Interviewer: The target is a bacterial HicB-like antitoxin of toxin-antitoxin system domain-containing protein.

Target sequence: MKTKLKMIYWKGERFWVGKLIEHPEIMTQGETLEELEENMKDAYMLMTMEDVPEKHKVKELTIPVLKEKTLLKG

Starting minibinder: SIEERRRVLEEVRELAERYIRELERLIGEARPEYRADLRRRLRTFREFMETLIRGAFKSPEFESAVEFTEQALPSVHMVMVQRIRRLMPQ

Computed backbone of the complex, before any changes:
């Protein structure tokens, strides 16, 4: 089964730079577009590998909700 | 101000240099036949970060450029870490 992902990419002064739309925390670069594509496939695999121990804990957090216009910008 | 831009970016540069030293140590632990390629990739990492820092310093949108640089650094660093770990002795 194949996974399709979207990458936004551009060439800067010297390097191609990419960022995944579905996983915007994943960014990488390449000296050529082909290298960028290979590095991004590698980065995706590395950053999405299962890393949670079989034994783990789950906790639900209760977070107060305040009006965002009065608190979040300032 | 120009002094504030320099100060902010110097912190980013110091973190990048810390990562580079860590990566150099890890490369020394990798299987010998892969070290030359890994050092080439580390040189590319350094040059990429320098390019981003210079671009951010000159950017008319400084805050956005710094934010992008600060997001890119840990991502590219972790990819390098995982790449090196694949090439260590078993």
């Amino acid at each position: 089964m194949k996974t399709k992902l979207k990458m936004i990419y551009w060439k800067g002064e010297r390097f191609w730079v990419g960022k995944l739309i579905e996983h915007p925390e994943i960014m990488t670069q390449g000296e050529t577009l082909e290298e960028l594509e290979e590095n991004m496939k590698d980065a995706y695999m590395l950053m999405t590998m299962e890393d949670v121990p079989e034994k783990h804990k789950v906790k639900e957090l209760t977070i107060p909700v305040l009006k965002e216009k009065t608190l979040l910008k300032g | 101000s120009i002094e504030e831009r320099r100060r902010v970016l110097e912190e980013v540069r110091e973190l990048a240099e810390r990562y580079i030293r860590e990566l150099e140590r890890l490369i020394g632990e990798a299987r010998p036949e892969y070290r030359a390629d890994l050092r080439r990739r580390l040189r590319t990492f350094r040059e990429f970060m320098e390019t981003l820092i210079r671009g951010a310093f000159k950017s008319p949108e400084f805050e956005s450029a710094v934010e992008f640089t600060e997001q890119a650094l840990p991502s590219v660093h972790m990819v390098m870490v995982q790449r090196i770990r694949r090439l260590m002795p078993q």

Designer: All structures and binding effects here are computed predictions, with no experimental test behind them.

Interviewer: The first mutant changes the binder from E to Y at position 47. What happens?

Designer: E47 is in helix 2, and its partners are unknown because the starting design cannot be placed reliably on the target. The mutant scores below the start, which remains the baseline. Its placement is also uncertain, so no contact explains the cost of trading an acid for an aromatic ring.

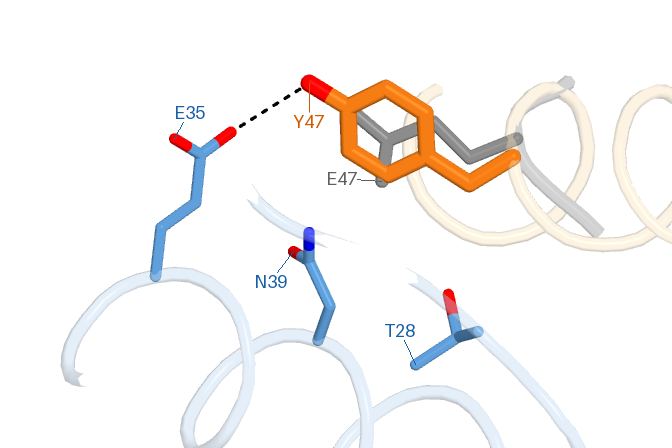
E to Y at position 47, with the old binder overlaid on the new pose, the old side chain in gray, the new in orange and target T28, E35 and N39 in blue. Each close-up shows one of several predicted models, with close polar atoms joined by dashes; a bond that most other predictions lack is treated as absent in the text.

Interviewer: What about R to S at position 41?

Designer: R41, also in helix 2, has no contacts I can trust. The substitution is predicted to diminish binding and is dropped. The binding mode stays unresolved. Serine favors helices less than arginine does, but that is only a possible reason.

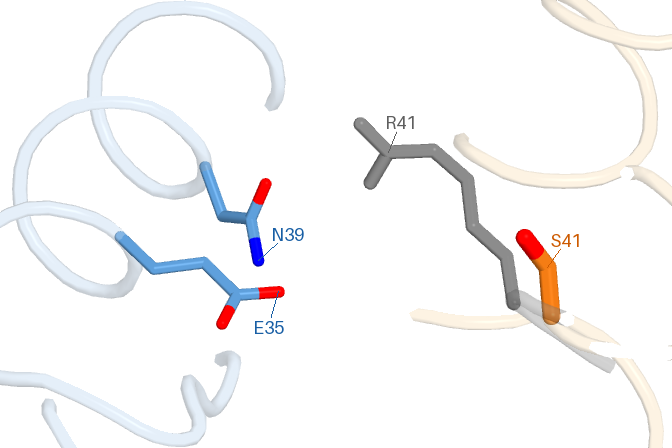
R to S at position 41, with target E35 and N39.

Interviewer: And S to H at position 64?

Designer: S64 lies in helix 3, again without known partners. Histidine scores about level with the baseline, so serine stays. The larger side chain leaves it just as unclear where the binder sits.

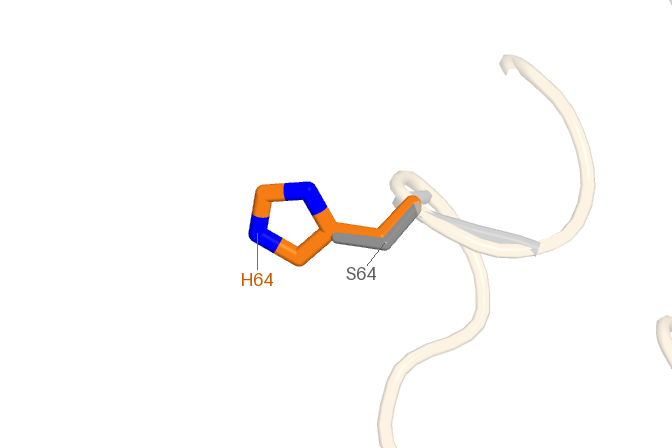
S to H at position 64, with the old binder overlaid on the new pose and no target residue close enough to show.

Interviewer: How does E to V at position 47 fare?

Designer: This replaces the same helix 2 glutamate, whose contacts are still undefined. Valine scores below the baseline and is discarded, with no dependable placement either. Since both tyrosine and valine lose ground, the negative charge may be useful here.

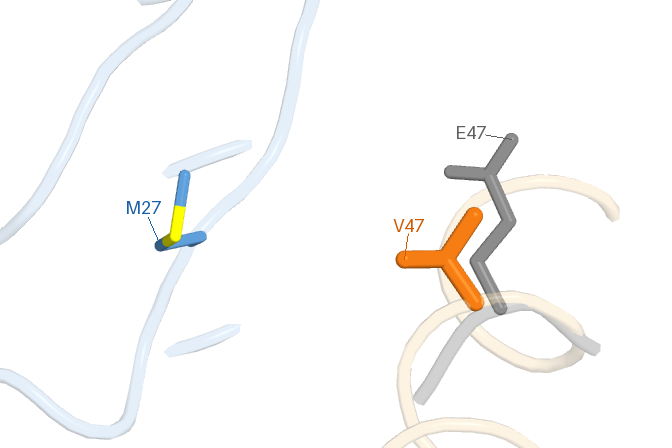
E to V at position 47, with the old binder overlaid on the new pose and target M27 shown.

Interviewer: What does V to I at position 79 do?

Designer: V79 is in helix 3, with no partners that can be assigned. The mutant scores far above the start and becomes the baseline. The model now gives a credible complex, with binder I79 against target A43 and M47, a turn apart on a helix. Isoleucine is one carbon larger and plausibly fills this hydrophobic patch more fully.

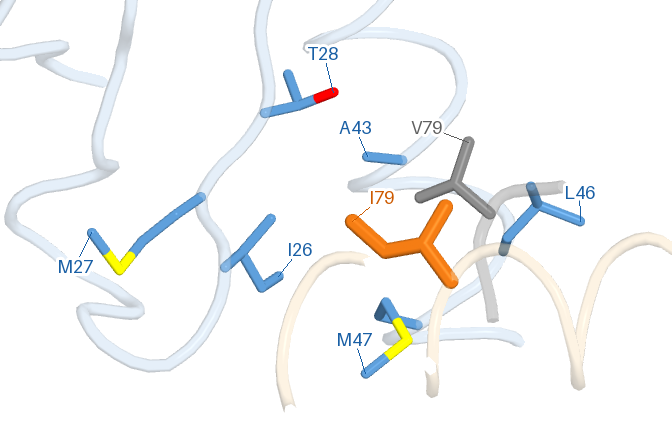
V to I at position 79, with target I26, M27, T28, A43, L46 and M47.

Interviewer: What follows from T to S at position 51?

Designer: In helix 2, T51 rests against target F15. Serine is predicted to boost binding and is carried forward with I79. It keeps that contact and adds a hydrogen bond to target E13. Elsewhere, binder E47 now meets target F15, and binder R86 meets target L46. Removing threonine's methyl group may let the helix settle against this target loop while preserving a hydroxyl for hydrogen bonding.

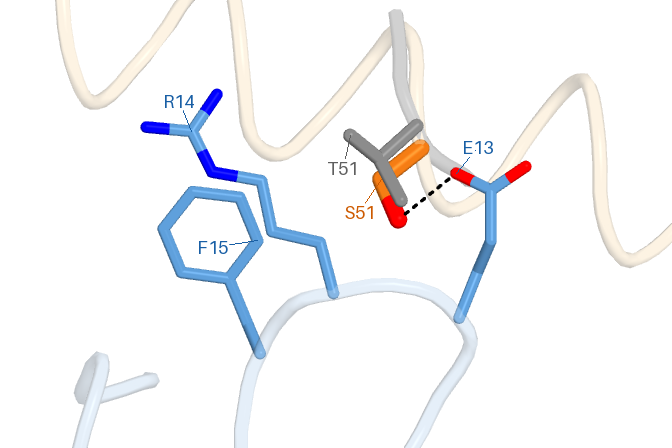
T to S at position 51, with target E13, R14 and F15.

Interviewer: How about P to E at position 74?

Designer: P74 sits within helix 3 and makes no lasting contact with the target. The mutant scores above the baseline and replaces it. Glutamate has no stable partner either, but target M27 now lies against binder A72 instead of binder Q71. Proline lacks the backbone NH needed for helical hydrogen bonding, so replacing it probably makes the helix more regular and adjusts how it meets the target strand.

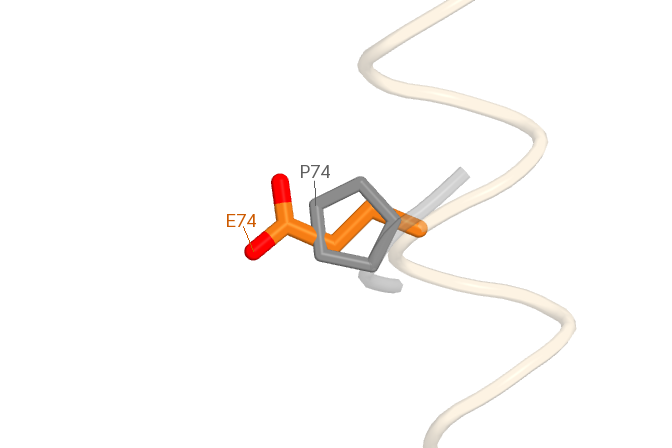
P to E at position 74, with no target residue near enough to draw.

Interviewer: What happens with R to V at position 83?

Designer: R83, in helix 3, leans on target L46. Valine is predicted to diminish binding, so arginine is retained. The shorter side chain only grazes that leucine. Lost packing or the awkward fit of a beta-branched residue in a helix could contribute, but this mutant alone establishes neither.

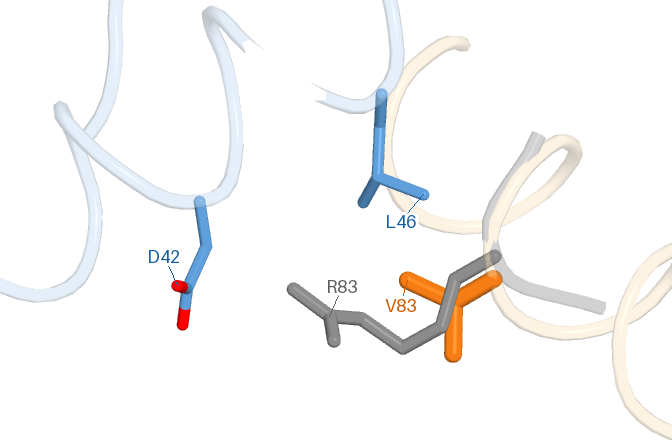
R to V at position 83, with target D42 and L46.

Interviewer: And Q to K at position 82?

Designer: Q82 contacts target M47 from helix 3. Predicted binding is essentially unchanged, and the baseline keeps glutamine. Lysine reaches target L46 and M47 and forms a salt bridge with target E50. An exposed charge pair may gain little because both partners are already well solvated by water.

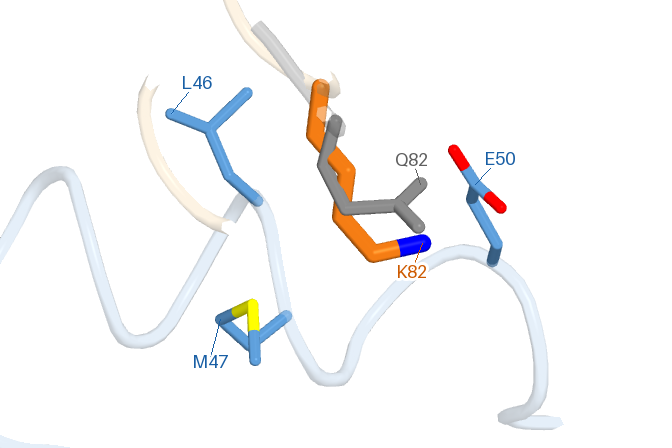
Q to K at position 82, with target L46, M47 and E50.

Interviewer: What is the effect of E to A at position 11?

Designer: E11 belongs to helix 1 and has no consistent target partner. The mutant scores roughly the same as the baseline and is not adopted. Alanine does not engage the target either, which suggests that this position contributes little to the interface.

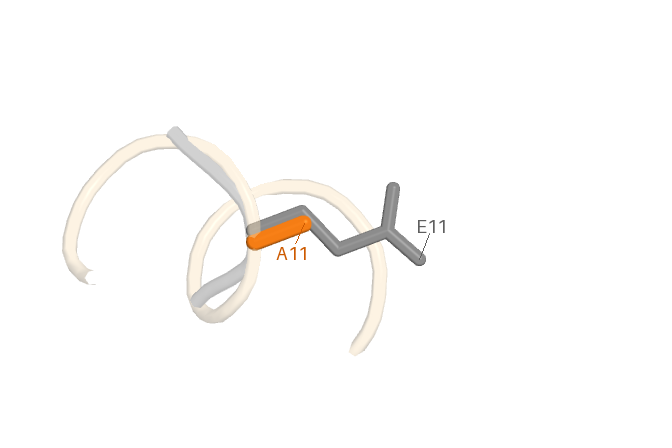
E to A at position 11, with no target residue within drawing range.

Interviewer: What about I to V at position 79, now that S51 and E74 are present?

Designer: I79 lies against target A43 and M47. Returning to valine scores below the baseline, so isoleucine stays. Valine touches the same residues, so the difference probably lies in how snugly the space is filled. The predictions prefer isoleucine in both sequence backgrounds.

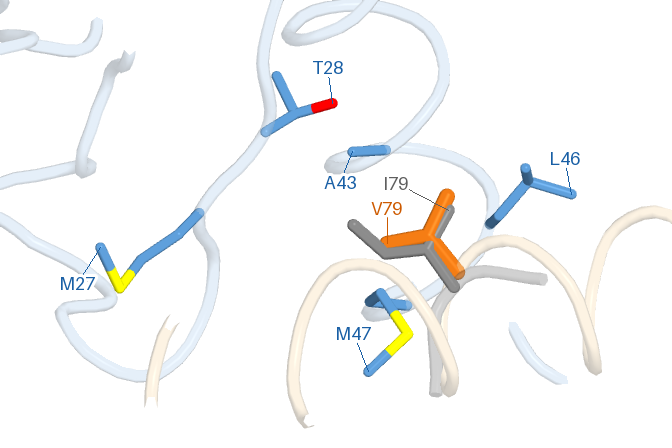
I to V at position 79, with target M27, T28, A43, L46 and M47.

Interviewer: How does L to I at position 52 compare?

Designer: L52, in helix 2, only brushes target V17. The substitution makes no appreciable difference to predicted binding, and leucine remains. Isoleucine has no persistent target contact, so that faint touch seems to matter little.

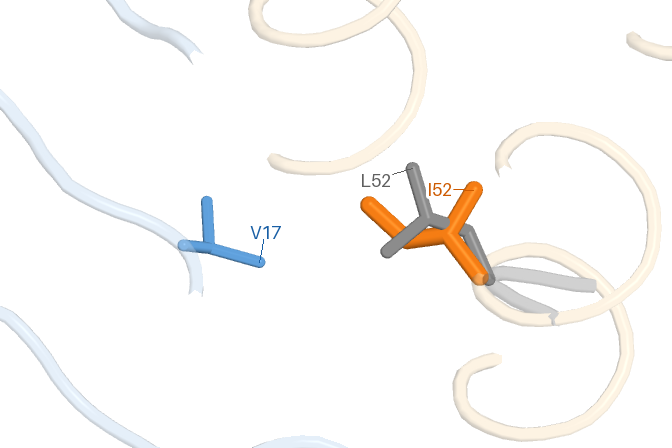
L to I at position 52, with target V17.

Interviewer: What does R to P at position 54 do?

Designer: R54 extends from helix 2 to form a salt bridge with target E13. Proline is predicted to diminish binding and is rejected. It no longer engages the target, and the hydrogen bond from binder S51 to target E13 disappears too. Both the missing positive charge and distortion of the helix are plausible causes, and this mutant cannot separate them.

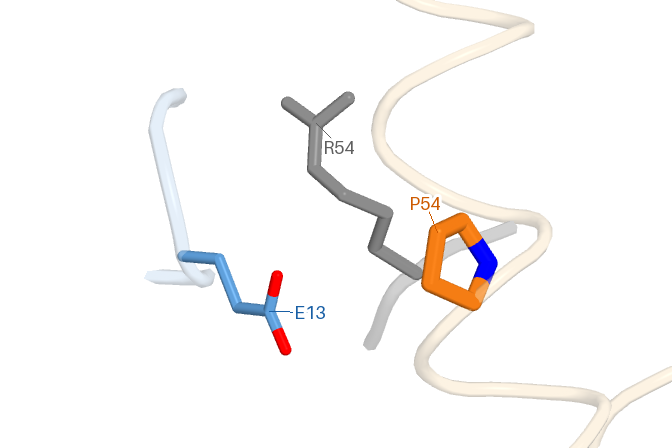
R to P at position 54, with target E13.

Interviewer: And R to W at position 86?

Designer: R86 sits late in helix 3, touching target L46. Tryptophan scores on a par with the baseline, which keeps arginine. The ring contacts the same leucine and apparently offers no more than the hydrocarbon portion of arginine does.

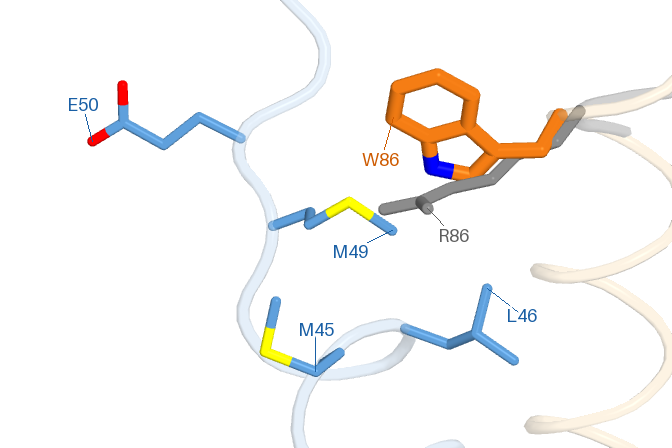
R to W at position 86, with target M45, L46, M49 and E50.

Interviewer: What comes of R to G at position 83?

Designer: This is again the helix 3 arginine that rests on target L46. Predicted binding holds about steady, and the baseline is unchanged. Glycine hardly reaches the leucine, just like valine, so lost contact alone cannot account for valine's decline. Nor can helix preference alone, since glycine is also a poor helix former. Valine's branched shape may be unwelcome, but the contacts do not explain the difference.

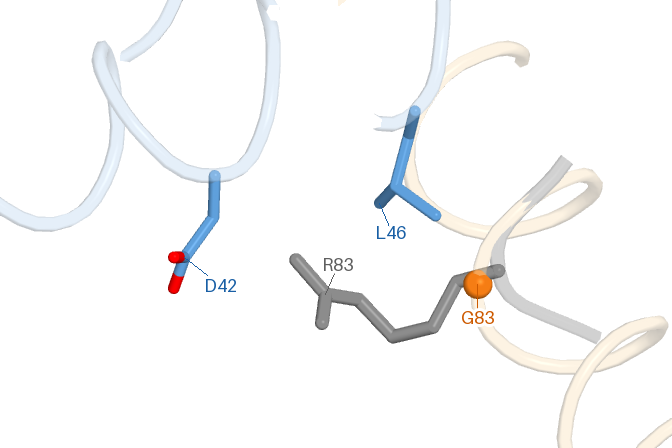
R to G at position 83, with target D42 and L46.

Interviewer: How does F to I at position 68 fare?

Designer: F68, in helix 3, makes only glancing contact with target M27. Isoleucine is predicted to boost binding and joins the baseline. It nestles against target W10, on a strand. The smaller, branched side chain probably fits against the tryptophan ring in a way that phenylalanine cannot from this position.

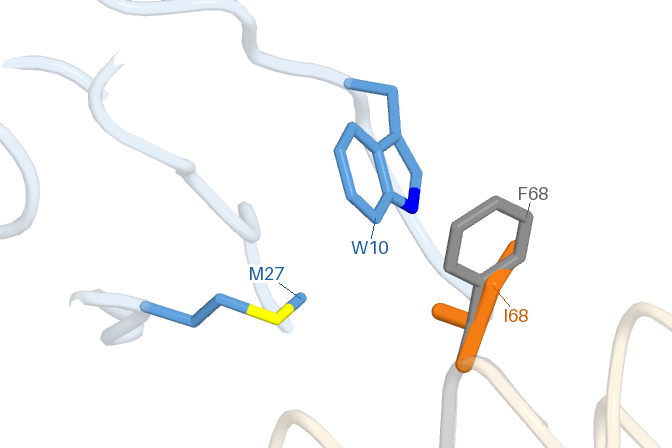
F to I at position 68, with target W10 and M27.

Interviewer: Which design is best overall?

Designer: That mutant, which scores far above the start and has a confidently modeled interface. It combines T to S at position 51, F to I at position 68, P to E at position 74 and V to I at position 79.

Its sequence is: SIEERRRVLEEVRELAERYIRELERLIGEARPEYRADLRRRLRTFREFMESLIRGAFKSPEFESAVEITEQALESVHMIMVQRIRRLMPQ

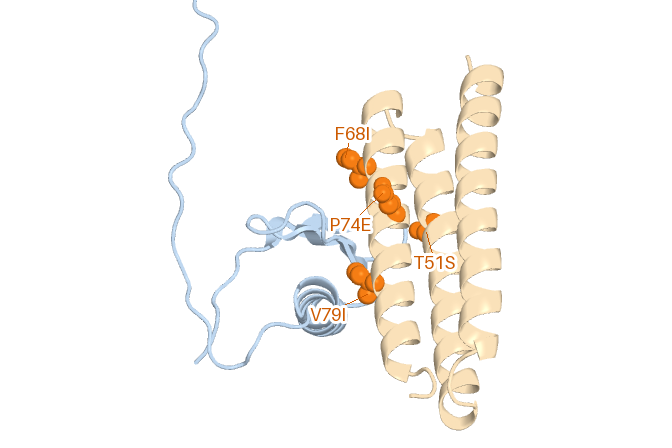
The final complex, with the target in pale blue, the binder in pale orange and the side chains that differ from the start as orange spheres.

Interviewer: What does this target want from a binder?

Designer: The predictions favor an interface shared between two helices. On helix 2, they favor complementary charges and a small hydroxyl facing the target loop. Binder E47 forms a salt bridge with target R14, and binder R54 forms one with target E13. Binder S51 hydrogen-bonds to target E13 and the backbone of target R14. The aromatic binder F48, which no mutant varies, lies against target F15, V17 and Q29.

On helix 3, they favor closely fitting hydrophobic side chains, with isoleucine at 68 against target W10 and isoleucine at 79 against target A43 and M47. Binder A72 and S75 meet target M27, with the serine hydrogen-bonding to the backbone of target E25 and M27, while binder M78 covers target M47. Those three binder positions are also unvaried. Binder Q82 and R83 touch target L46 but tolerate some change.

The predictions argue against proline at binder positions 54 and 74, valine at 79 or 83, and extra bulk at 51 or 68. They also disfavor tyrosine or valine at 47 and serine at 41, though without a reliable structure to show why. An added salt bridge at 82 or a large ring at 86 brings no predicted gain.